A phenylalanine on a loop was the landmark of this site, where three light-chain residues of the starting antibody Fv met its ring. The target was a transcription elongation factor GreA/GreB C-terminal domain-containing protein from Vibrio.

Target sequence: MEDIYPYENFDIKRRANIGDRVKFFDEERNKSYQIILVSNKKSNPNDGLISIYSYLGSSIFRLSENDNFELYIFGEKRKYKIKNISHEKTINNKR

Starting design: VH: QVQLVQSGAEVKKPGSSVKVSCKASGGTSSSPKVHWVRQAPGQGLEWMGIIDSDDGRTYYNQRFKGRVTITADESTSTAYMELSSLRSEDTAVYYCARDFSLLSFLPGMSVWGQGTLVTVSS VL: DIVMTQTPLSLSVTPGQPASISCRSSQSLQYKNPNALLHWYLQKPGQSPQLLIYEDSSRASGVPDRFSGSGSGTDFTLKISRVEAEDVGVYYCMQNREYPPTFGQGTKLEIK

Folding the sequences together gives this model.
Amino acid sequence: MEDIYPYENFDIKRRANIGDRVKFFDEERNKSYQIILVSNKKSNPNDGLISIYSYLGSSIFRLSENDNFELYIFGEKRKYKIKNISHEKTINNKR
Amino acid sequence: QVQLVQSGAEVKKPGSSVKVSCKASGGTSSSPKVHWVRQAPGQGLEWMGIIDSDDGRTYYNQRFKGRVTITADESTSTAYMELSSLRSEDTAVYYCARDFSLLSFLPGMSVWGQGTLVTVSS
Amino acid sequence: DIVMTQTPLSLSVTPGQPASISCRSSQSLQYKNPNALLHWYLQKPGQSPQLLIYEDSSRASGVPDRFSGSGSGTDFTLKISRVEAEDVGVYYCMQNREYPPTFGQGTKLEIK
């Protein structure tokens, strides 16, 4: 199923932002992760609430699905791919 | 509000081994991510190693030359550190600490056990 | 190994006065322009260490805003704007840029 003609005009990729749950994947280690992007005041890494100003959060911020990012962990480069970005909010406008 | 509760103090002879346990409770963690750090009397902190459930691996500080073995039992939410060939210099308080970084990006030691004193004497 | 050097090793402060603790690393803790992988812990008398500051300047949950971290590269500072009695203990910096993670020697803070 295709979108309407102005698909480019409406086809703005979702970019990871505060309030989004982000799932990403390490192909080399075959390991999946997910976090929720938050502001500094709401940061709680133990609960997966990652500030957009942290190393991880800033590396993910504004990326889209299928974008790649890299981190250096203990001096080793780790490569990741964004698999999914979704809101945590529930839109209650349907029955 | 994860709590880490360690096994009690031990007195050991040189050449023997000690195994310290670290049980996690009150959290939602599905598997232990546990660092081990020791502190000799009046001294600073020394990192010994980690079991990292993300990788399924252990990493050890080479200063211990293979004397350290870190294991975990996920069914009981308990991690273990065994130090072999004990010397008097191994007298210290041994801490477990949890890595709360999902990808080991953060300090990983935000929750600490109460410490276990191991005394090695002839 | 990355060597972490703290100064001073001991600090005596009148309640309500500021305190400043320095930490220097033997190598840069900012690799490819990331946040510095430098963290601060407090060990109160008779207690286990507790995380105060992570990634140079981010306060851990529940840490009062009188604690602040700053620095870059190899030079980092922990500041306490107004020291309180509950701040007594030994402060450690720690790096996890590479294995093994290493701690500074500690700075003992006392109340005059």

Every structure and binding outcome here was computed rather than measured. Numbering runs sequentially along each chain. Binder residues are marked heavy or light, and unmarked residues, such as that landmark, Phe74, belong to the target.

## Mutant 1

Heavy F100N + light P34A was favorable for predicted binding. In CDR-H3, heavy Phe100 had rested against Pro45 and Asn46, whereas asparagine only grazed Asn46. In CDR-L1, light Pro34 had leaned on Tyr55, whereas alanine skimmed Tyr53, Ser54, Tyr55 and Ser58. Other CDR-H3 packing was lost, but heavy Lys33, heavy Ile50 and heavy Asp52 closed on Phe74, suggesting that smaller side chains let the Fv resettle. Both swaps were carried forward, their separate contributions unknown.

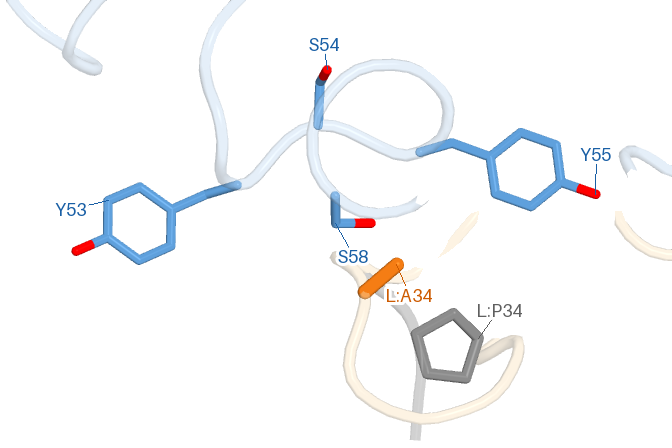
Light P34A, with the old side chain in gray overlaid on the new pose, the new one in orange, and target Tyr53, Ser54, Tyr55 and Ser58 in blue. The close-ups each come from a single predicted structure, whose polar contacts are dashed; a bond that most other predictions lack is treated as absent in the text.

## Mutant 2

Heavy R57N + light A34L weakened predicted binding. In CDR-H2, heavy Arg57 had formed a salt bridge with Glu76, which asparagine could not retain, and leucine may have crowded the surface beside light Ala34. The mutant could not be placed reliably on the target, so both explanations remained inferences.

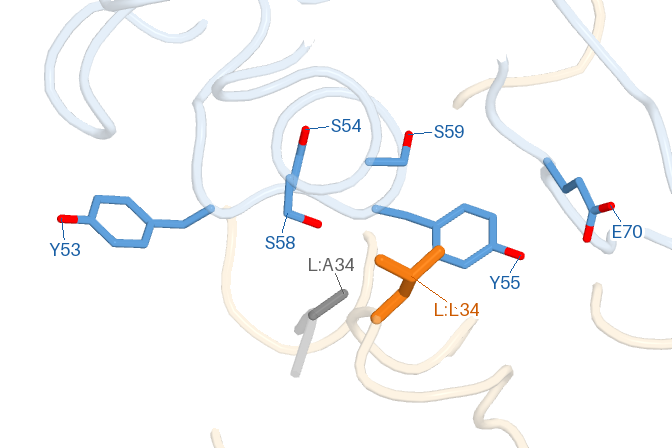
Light A34L with target Tyr53, Ser54, Tyr55 and Ser58.

## Mutant 3

Heavy R57Y was evaluated alone, and the prediction was strongly favorable. Arginine had paired with Glu76 but also lay near the like charge of Arg29. Tyrosine lay against Phe74 and Glu76 and hydrogen-bonded to the Phe74 backbone. Nearby, heavy Tyr59 reached Gly75 as heavy Asp52 left Phe74. Relief of repulsion, together with the new packing and hydrogen bond, probably outweighed the lost salt bridge. The swap was kept.

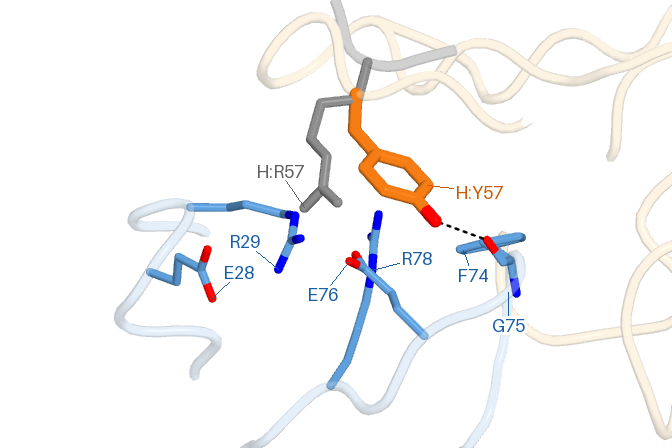
Heavy R57Y with target Arg29, Phe74, Gly75 and Glu76.

## Mutant 4

With heavy L103I included, the binder was predicted to track the best design so far closely. This CDR-H3 side chain moved from Pro45 and Ile50 to Tyr33 and Ile35, apparently an even trade of hydrophobic contacts. Leucine stayed.

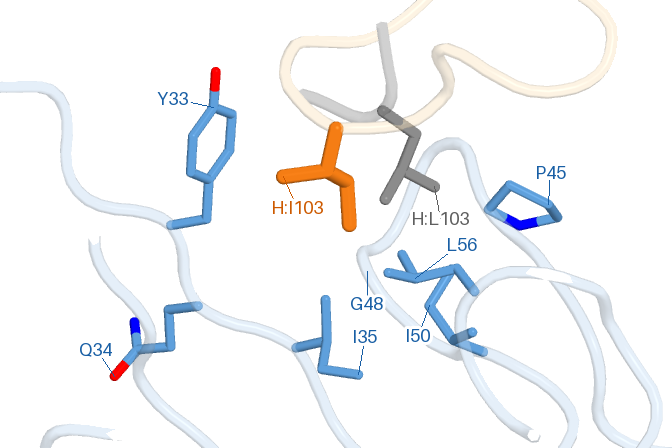
Heavy L103I with target Tyr33, Ile35, Pro45 and Ile50.

## Mutant 5

Heavy D52R + Y59N yielded a much looser predicted binder. Heavy Asp52 had formed salt bridges with Arg29 and Arg78, and heavy Tyr59 had covered Gly75. No dependable model of the complex emerged. An arginine facing two target arginines would plausibly be repelled, though removing the ring may also have mattered.

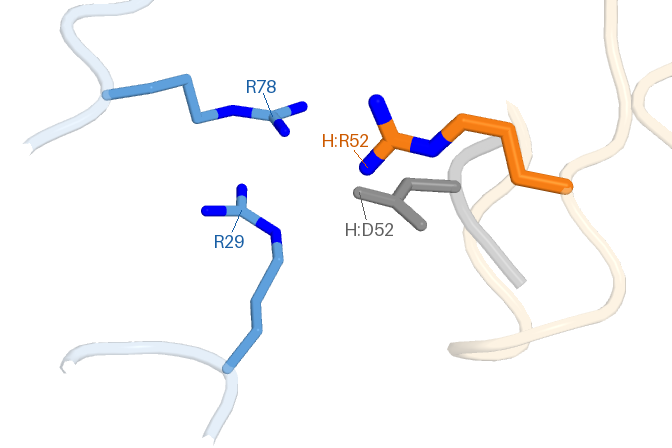
Heavy D52R with target Arg29 and Arg78.

## Mutant 6

Light A34I was strongly unfavorable for predicted binding. Alanine had just brushed Tyr53, Ser54, Tyr55 and Ser58, and with isoleucine the binding geometry became uncertain. Because this swap came alone, it suggested that the position had little room for a branched side chain.

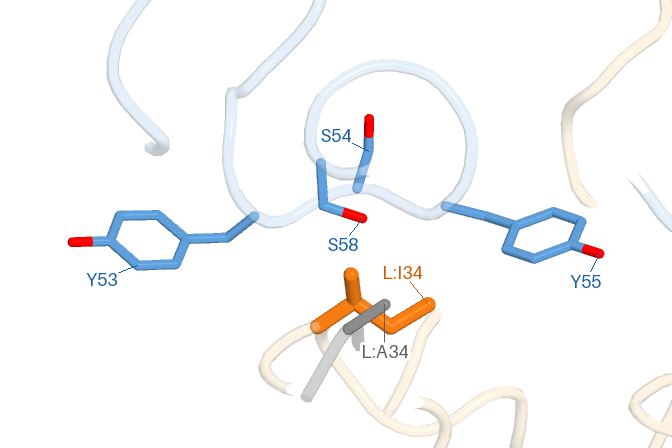
Light A34I with target Tyr53, Ser54, Tyr55 and Ser58.

## Mutant 7

Heavy S104G + F105Y, in CDR-H3, strengthened predicted binding. Heavy Phe105 had sat among Phe24, Tyr33, Leu56, Leu71 and Tyr80. Tyrosine instead met Tyr55, Ile73 and Phe74 and hydrogen-bonded to the Leu56 backbone, while heavy Leu103 took over Phe24, Leu56 and Tyr80. Heavy Gly104, like the serine, hardly reached Phe74, but its flexibility may have eased the rearrangement. Heavy Asp54 lost its packing against Lys31, and light Asn35 a hydrogen bond to Tyr53. The swaps were carried forward as a pair.

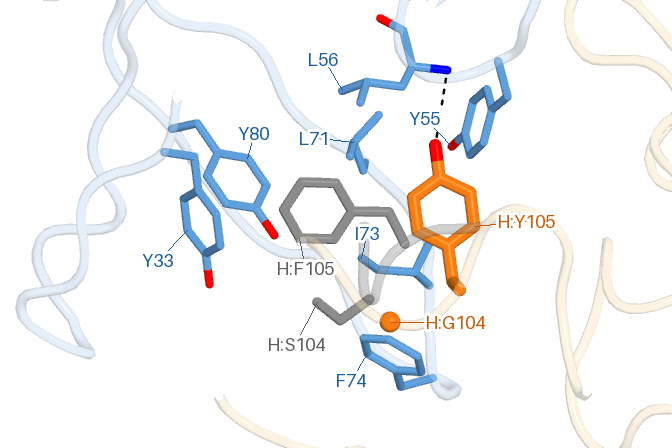
Heavy S104G + F105Y with target Tyr55, Leu56, Ile73, Phe74 and Tyr80.

## Mutant 8

When heavy Y57K + Y59D was evaluated, the prediction was strongly unfavorable. Lysine found a salt bridge with Glu28, but approached the positive Arg29 and gave up the tyrosine's hold on Phe74 and Glu76. Aspartate scarcely reached Gly75, which heavy Tyr59 had covered. Arg29 also lost its salt bridge to heavy Asp52 and its packing with heavy Asp55. Charges seemed poor substitutes for these two rings.

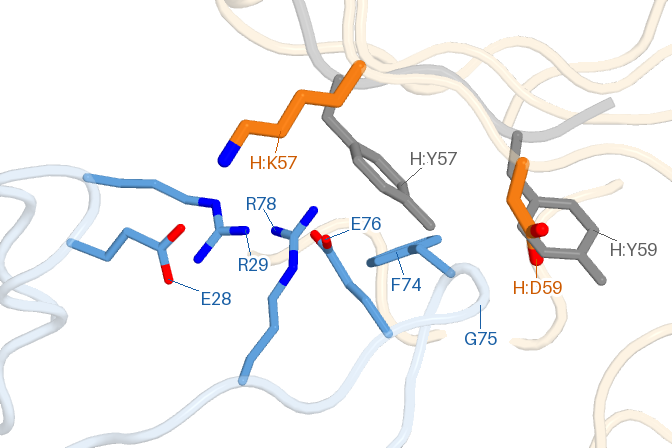
Heavy Y57K + Y59D with target Glu28, Arg29, Phe74 and Gly75.

## Mutant 9

Carrying light Y99W, the binder was expected to perform much like the best design so far. In CDR-L3, tryptophan kept the tyrosine's contacts with Phe74 and Gly75 and extended to Tyr72 and Ile73. The contacts did not explain why broader coverage brought no gain, and tyrosine stayed.

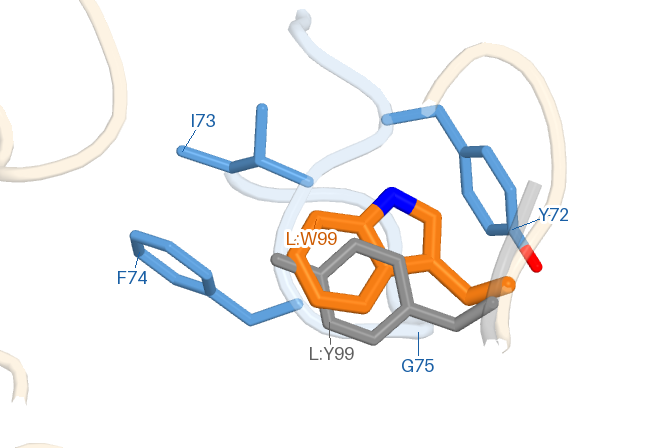
Light Y99W with target Tyr72, Ile73, Phe74 and Gly75.

## Mutant 10

Heavy S101K + light A34V gave a far looser binder in the prediction. Heavy Ser101 had only grazed Pro45 and Asn46, and light Ala34 the surface around Tyr55. The new complex was too uncertain to interpret. Valine branches near the backbone as isoleucine does and may likewise have fitted poorly, but an effect of lysine could not be excluded.

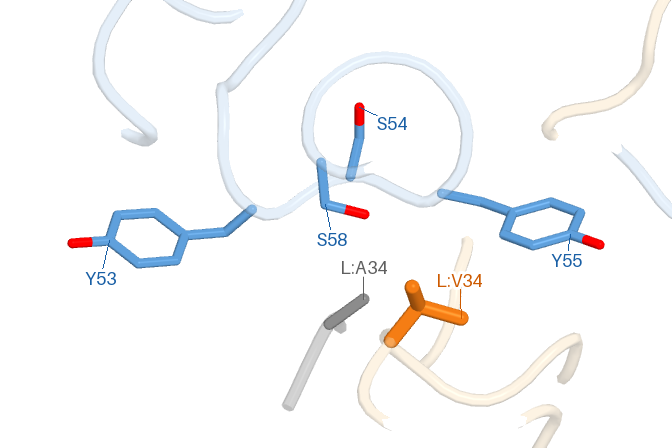
Light A34V with target Tyr53, Ser54, Tyr55 and Ser58.

## Mutant 11

Heavy K33F + Y105L was unfavorable for modelled binding. In CDR-H1, phenylalanine touched Phe74 as lysine had, without the positive charge near Arg78. Heavy Leu105 contacted Tyr55, Leu56 and Ile73 but lacked the tyrosine's hydrogen bond and its contact with Phe74. Arg29 again lost its heavy Asp52 salt bridge and heavy Asp55 packing. Either swap could have been responsible.

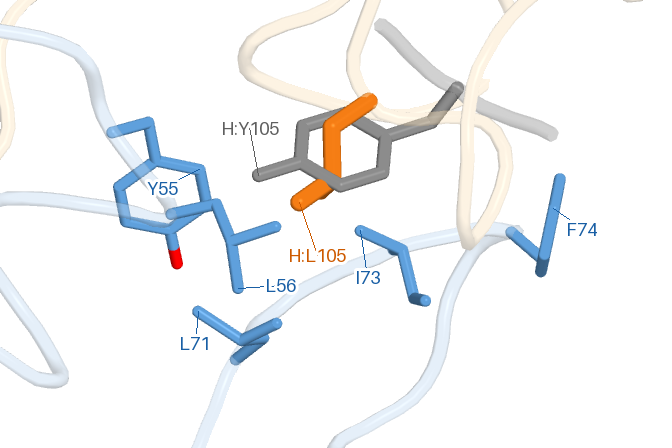
Heavy Y105L with target Tyr55, Leu56, Ile73 and Phe74.

## Mutant 12

Heavy K33Y + light R97L weakened computed binding. Tyrosine retained the contact with Phe74 and replaced the like-charge approach to Arg78 with a hydrogen bond. Light Arg97 had made no consistent contact, and leucine merely brushed Tyr72. Losses elsewhere may have outweighed the new bond, since the same two Arg29 contacts disappeared and heavy Leu103 left Tyr80.

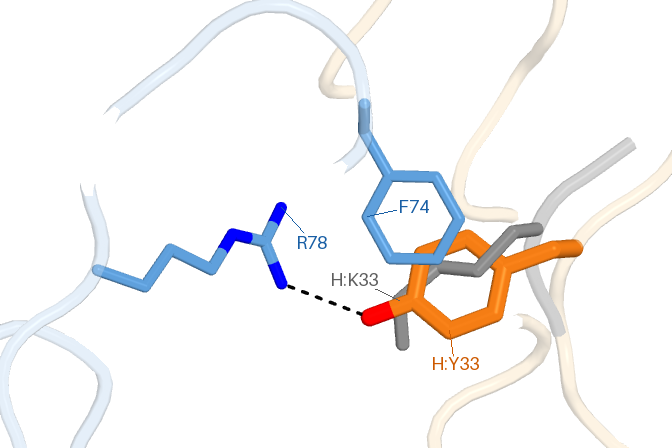
Heavy K33Y with target Phe74 and Arg78.

## Mutant 13

Heavy S101N was assessed, and the prediction was neutral. Asparagine settled against Pro45, which serine had only skimmed. Elsewhere, heavy Asp54 gained packing with Lys31 and heavy Tyr105 with Leu56, while heavy Leu103 lost Tyr80. These shifts apparently balanced, and serine stayed.

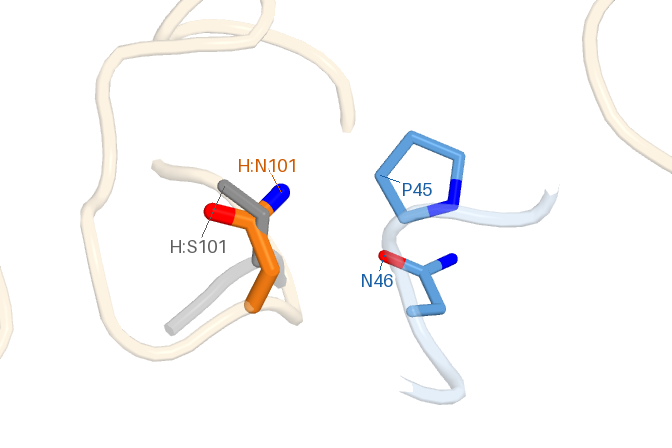
Heavy S101N with target Pro45 and Asn46.

## Mutant 14

With heavy G104N + light Y31V included, the binder was predicted to underperform the best design so far. The direct contacts explained little, as asparagine still grazed Phe74 and valine, in CDR-L1, still met Tyr55. However, heavy Leu103 slid from Phe24 and Tyr80 to Ile35 and Ile50. An altered CDR-H3 shape or the missing light-chain ring could have been the cause.

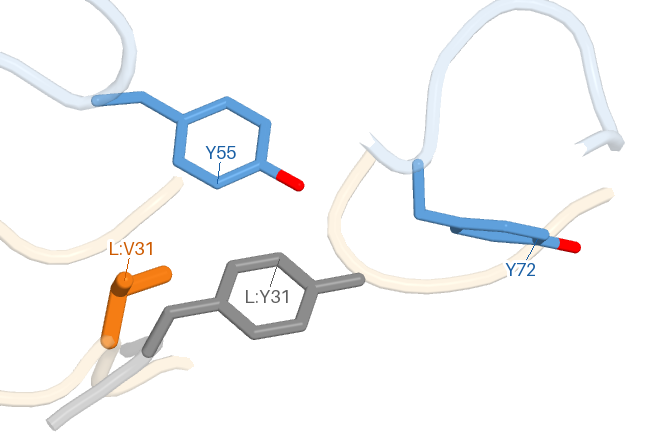
Light Y31V with target Tyr55 and Tyr72.

## Mutant 15

Heavy Y105I + light A34S yielded a binder predicted to be about equivalent to the best design so far. Serine skimmed the same residues as alanine. Isoleucine gave up the tyrosine's contacts for Phe24 and Tyr33, and heavy Leu103 shifted to Ile35 and Ile50. CDR-H3 thus seemed able to cover this hydrophobic surface in more than one way. Neither swap was kept.

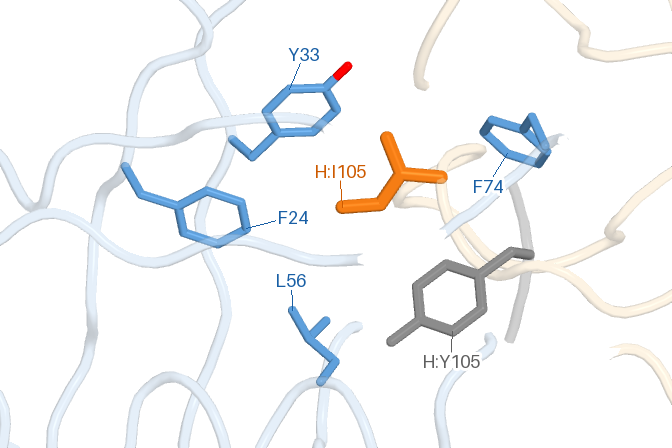
Heavy Y105I, with the old binder overlaid on the new pose, beside target Phe24, Tyr33, Leu56 and Phe74.

## Mutant 16

Heavy G104H + light A34V was strongly unfavorable for predicted binding. Glycine had lain near Phe74, whereas histidine rested on Tyr33, and valine lost alanine's slight contact with Tyr55. Heavy Asp52 parted from Arg29, heavy Tyr59 from Gly75 and heavy Leu103 from Phe24. Added bulk at one or both positions probably shifted the interface.

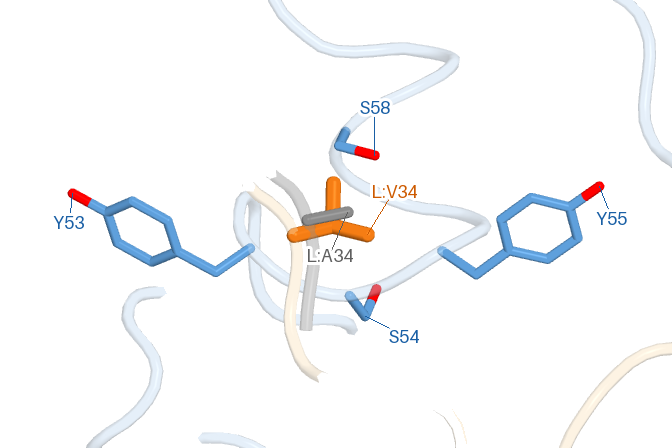
Light A34V with target Tyr53, Ser54, Tyr55 and Ser58.

## Mutant 17

Light N35L + E55Y greatly weakened predicted binding. Leucine preserved the asparagine's packing and backbone hydrogen bond with Tyr53. In CDR-L2, the new tyrosine still touched Ser54 but lost the glutamate's hydrogen bond to the backbone of target Tyr55. Light Tyr54 also lost its bond to Ser43, light Leu37 left target Tyr55, and heavy Tyr105 left Phe74. Disrupted polar anchoring was a plausible cause, although neither swap was tested alone.

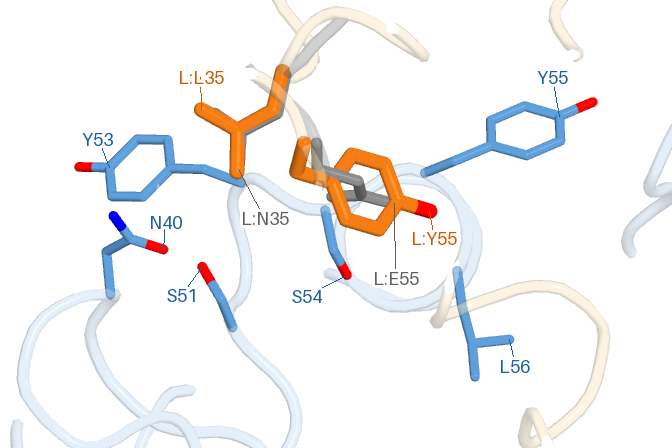
Light N35L + E55Y with target Tyr53, Ser54 and Tyr55.

## The resulting design

The overall best was mutant 7, which combined heavy R57Y + F100N + S104G + F105Y with light P34A. Its interface was modelled with confidence, and it was predicted to bind far better than the start.

Final design: VH: QVQLVQSGAEVKKPGSSVKVSCKASGGTSSSPKVHWVRQAPGQGLEWMGIIDSDDGYTYYNQRFKGRVTITADESTSTAYMELSSLRSEDTAVYYCARDNSLLGYLPGMSVWGQGTLVTVSS VL: DIVMTQTPLSLSVTPGQPASISCRSSQSLQYKNANALLHWYLQKPGQSPQLLIYEDSSRASGVPDRFSGSGSGTDFTLKISRVEAEDVGVYYCMQNREYPPTFGQGTKLEIK

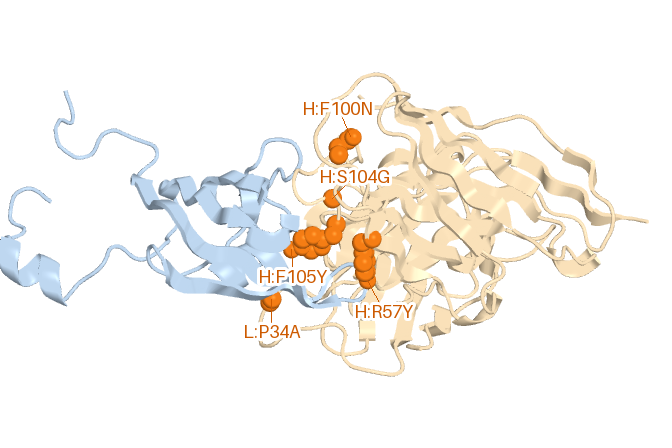
The whole final complex, with the target in pale blue, the binder in pale orange and side chains differing from the start as orange spheres.

The predictions favored a binder that surrounded Phe74 and Gly75 with aromatic rings. Heavy Tyr57, which both packed there and bonded to the backbone, had the clearest support, and heavy Tyr59 and a tyrosine or tryptophan at light 99 accompanied it. The patch of Phe24, Tyr33, Leu56 and Tyr80 suited an aliphatic residue at heavy 103. Beside it, heavy Tyr105 reached both Tyr55 and Phe74, though isoleucine was tolerated in one pairing.

Around this core, the models favored acids at heavy 52, 54 and 55 facing Arg29, Lys31 and Arg78, along with hydrogen bonds from light Asn35, light Tyr54 and light Glu55. They also favored small residues where the chains just met, namely alanine or serine at light 34 and, less certainly, glycine at heavy 104. They disfavored branched side chains at light 34 and, on the evidence of paired swaps only, a positive charge at heavy 52, charges in place of the CDR-H2 tyrosines, and a bulky ring in place of light Glu55.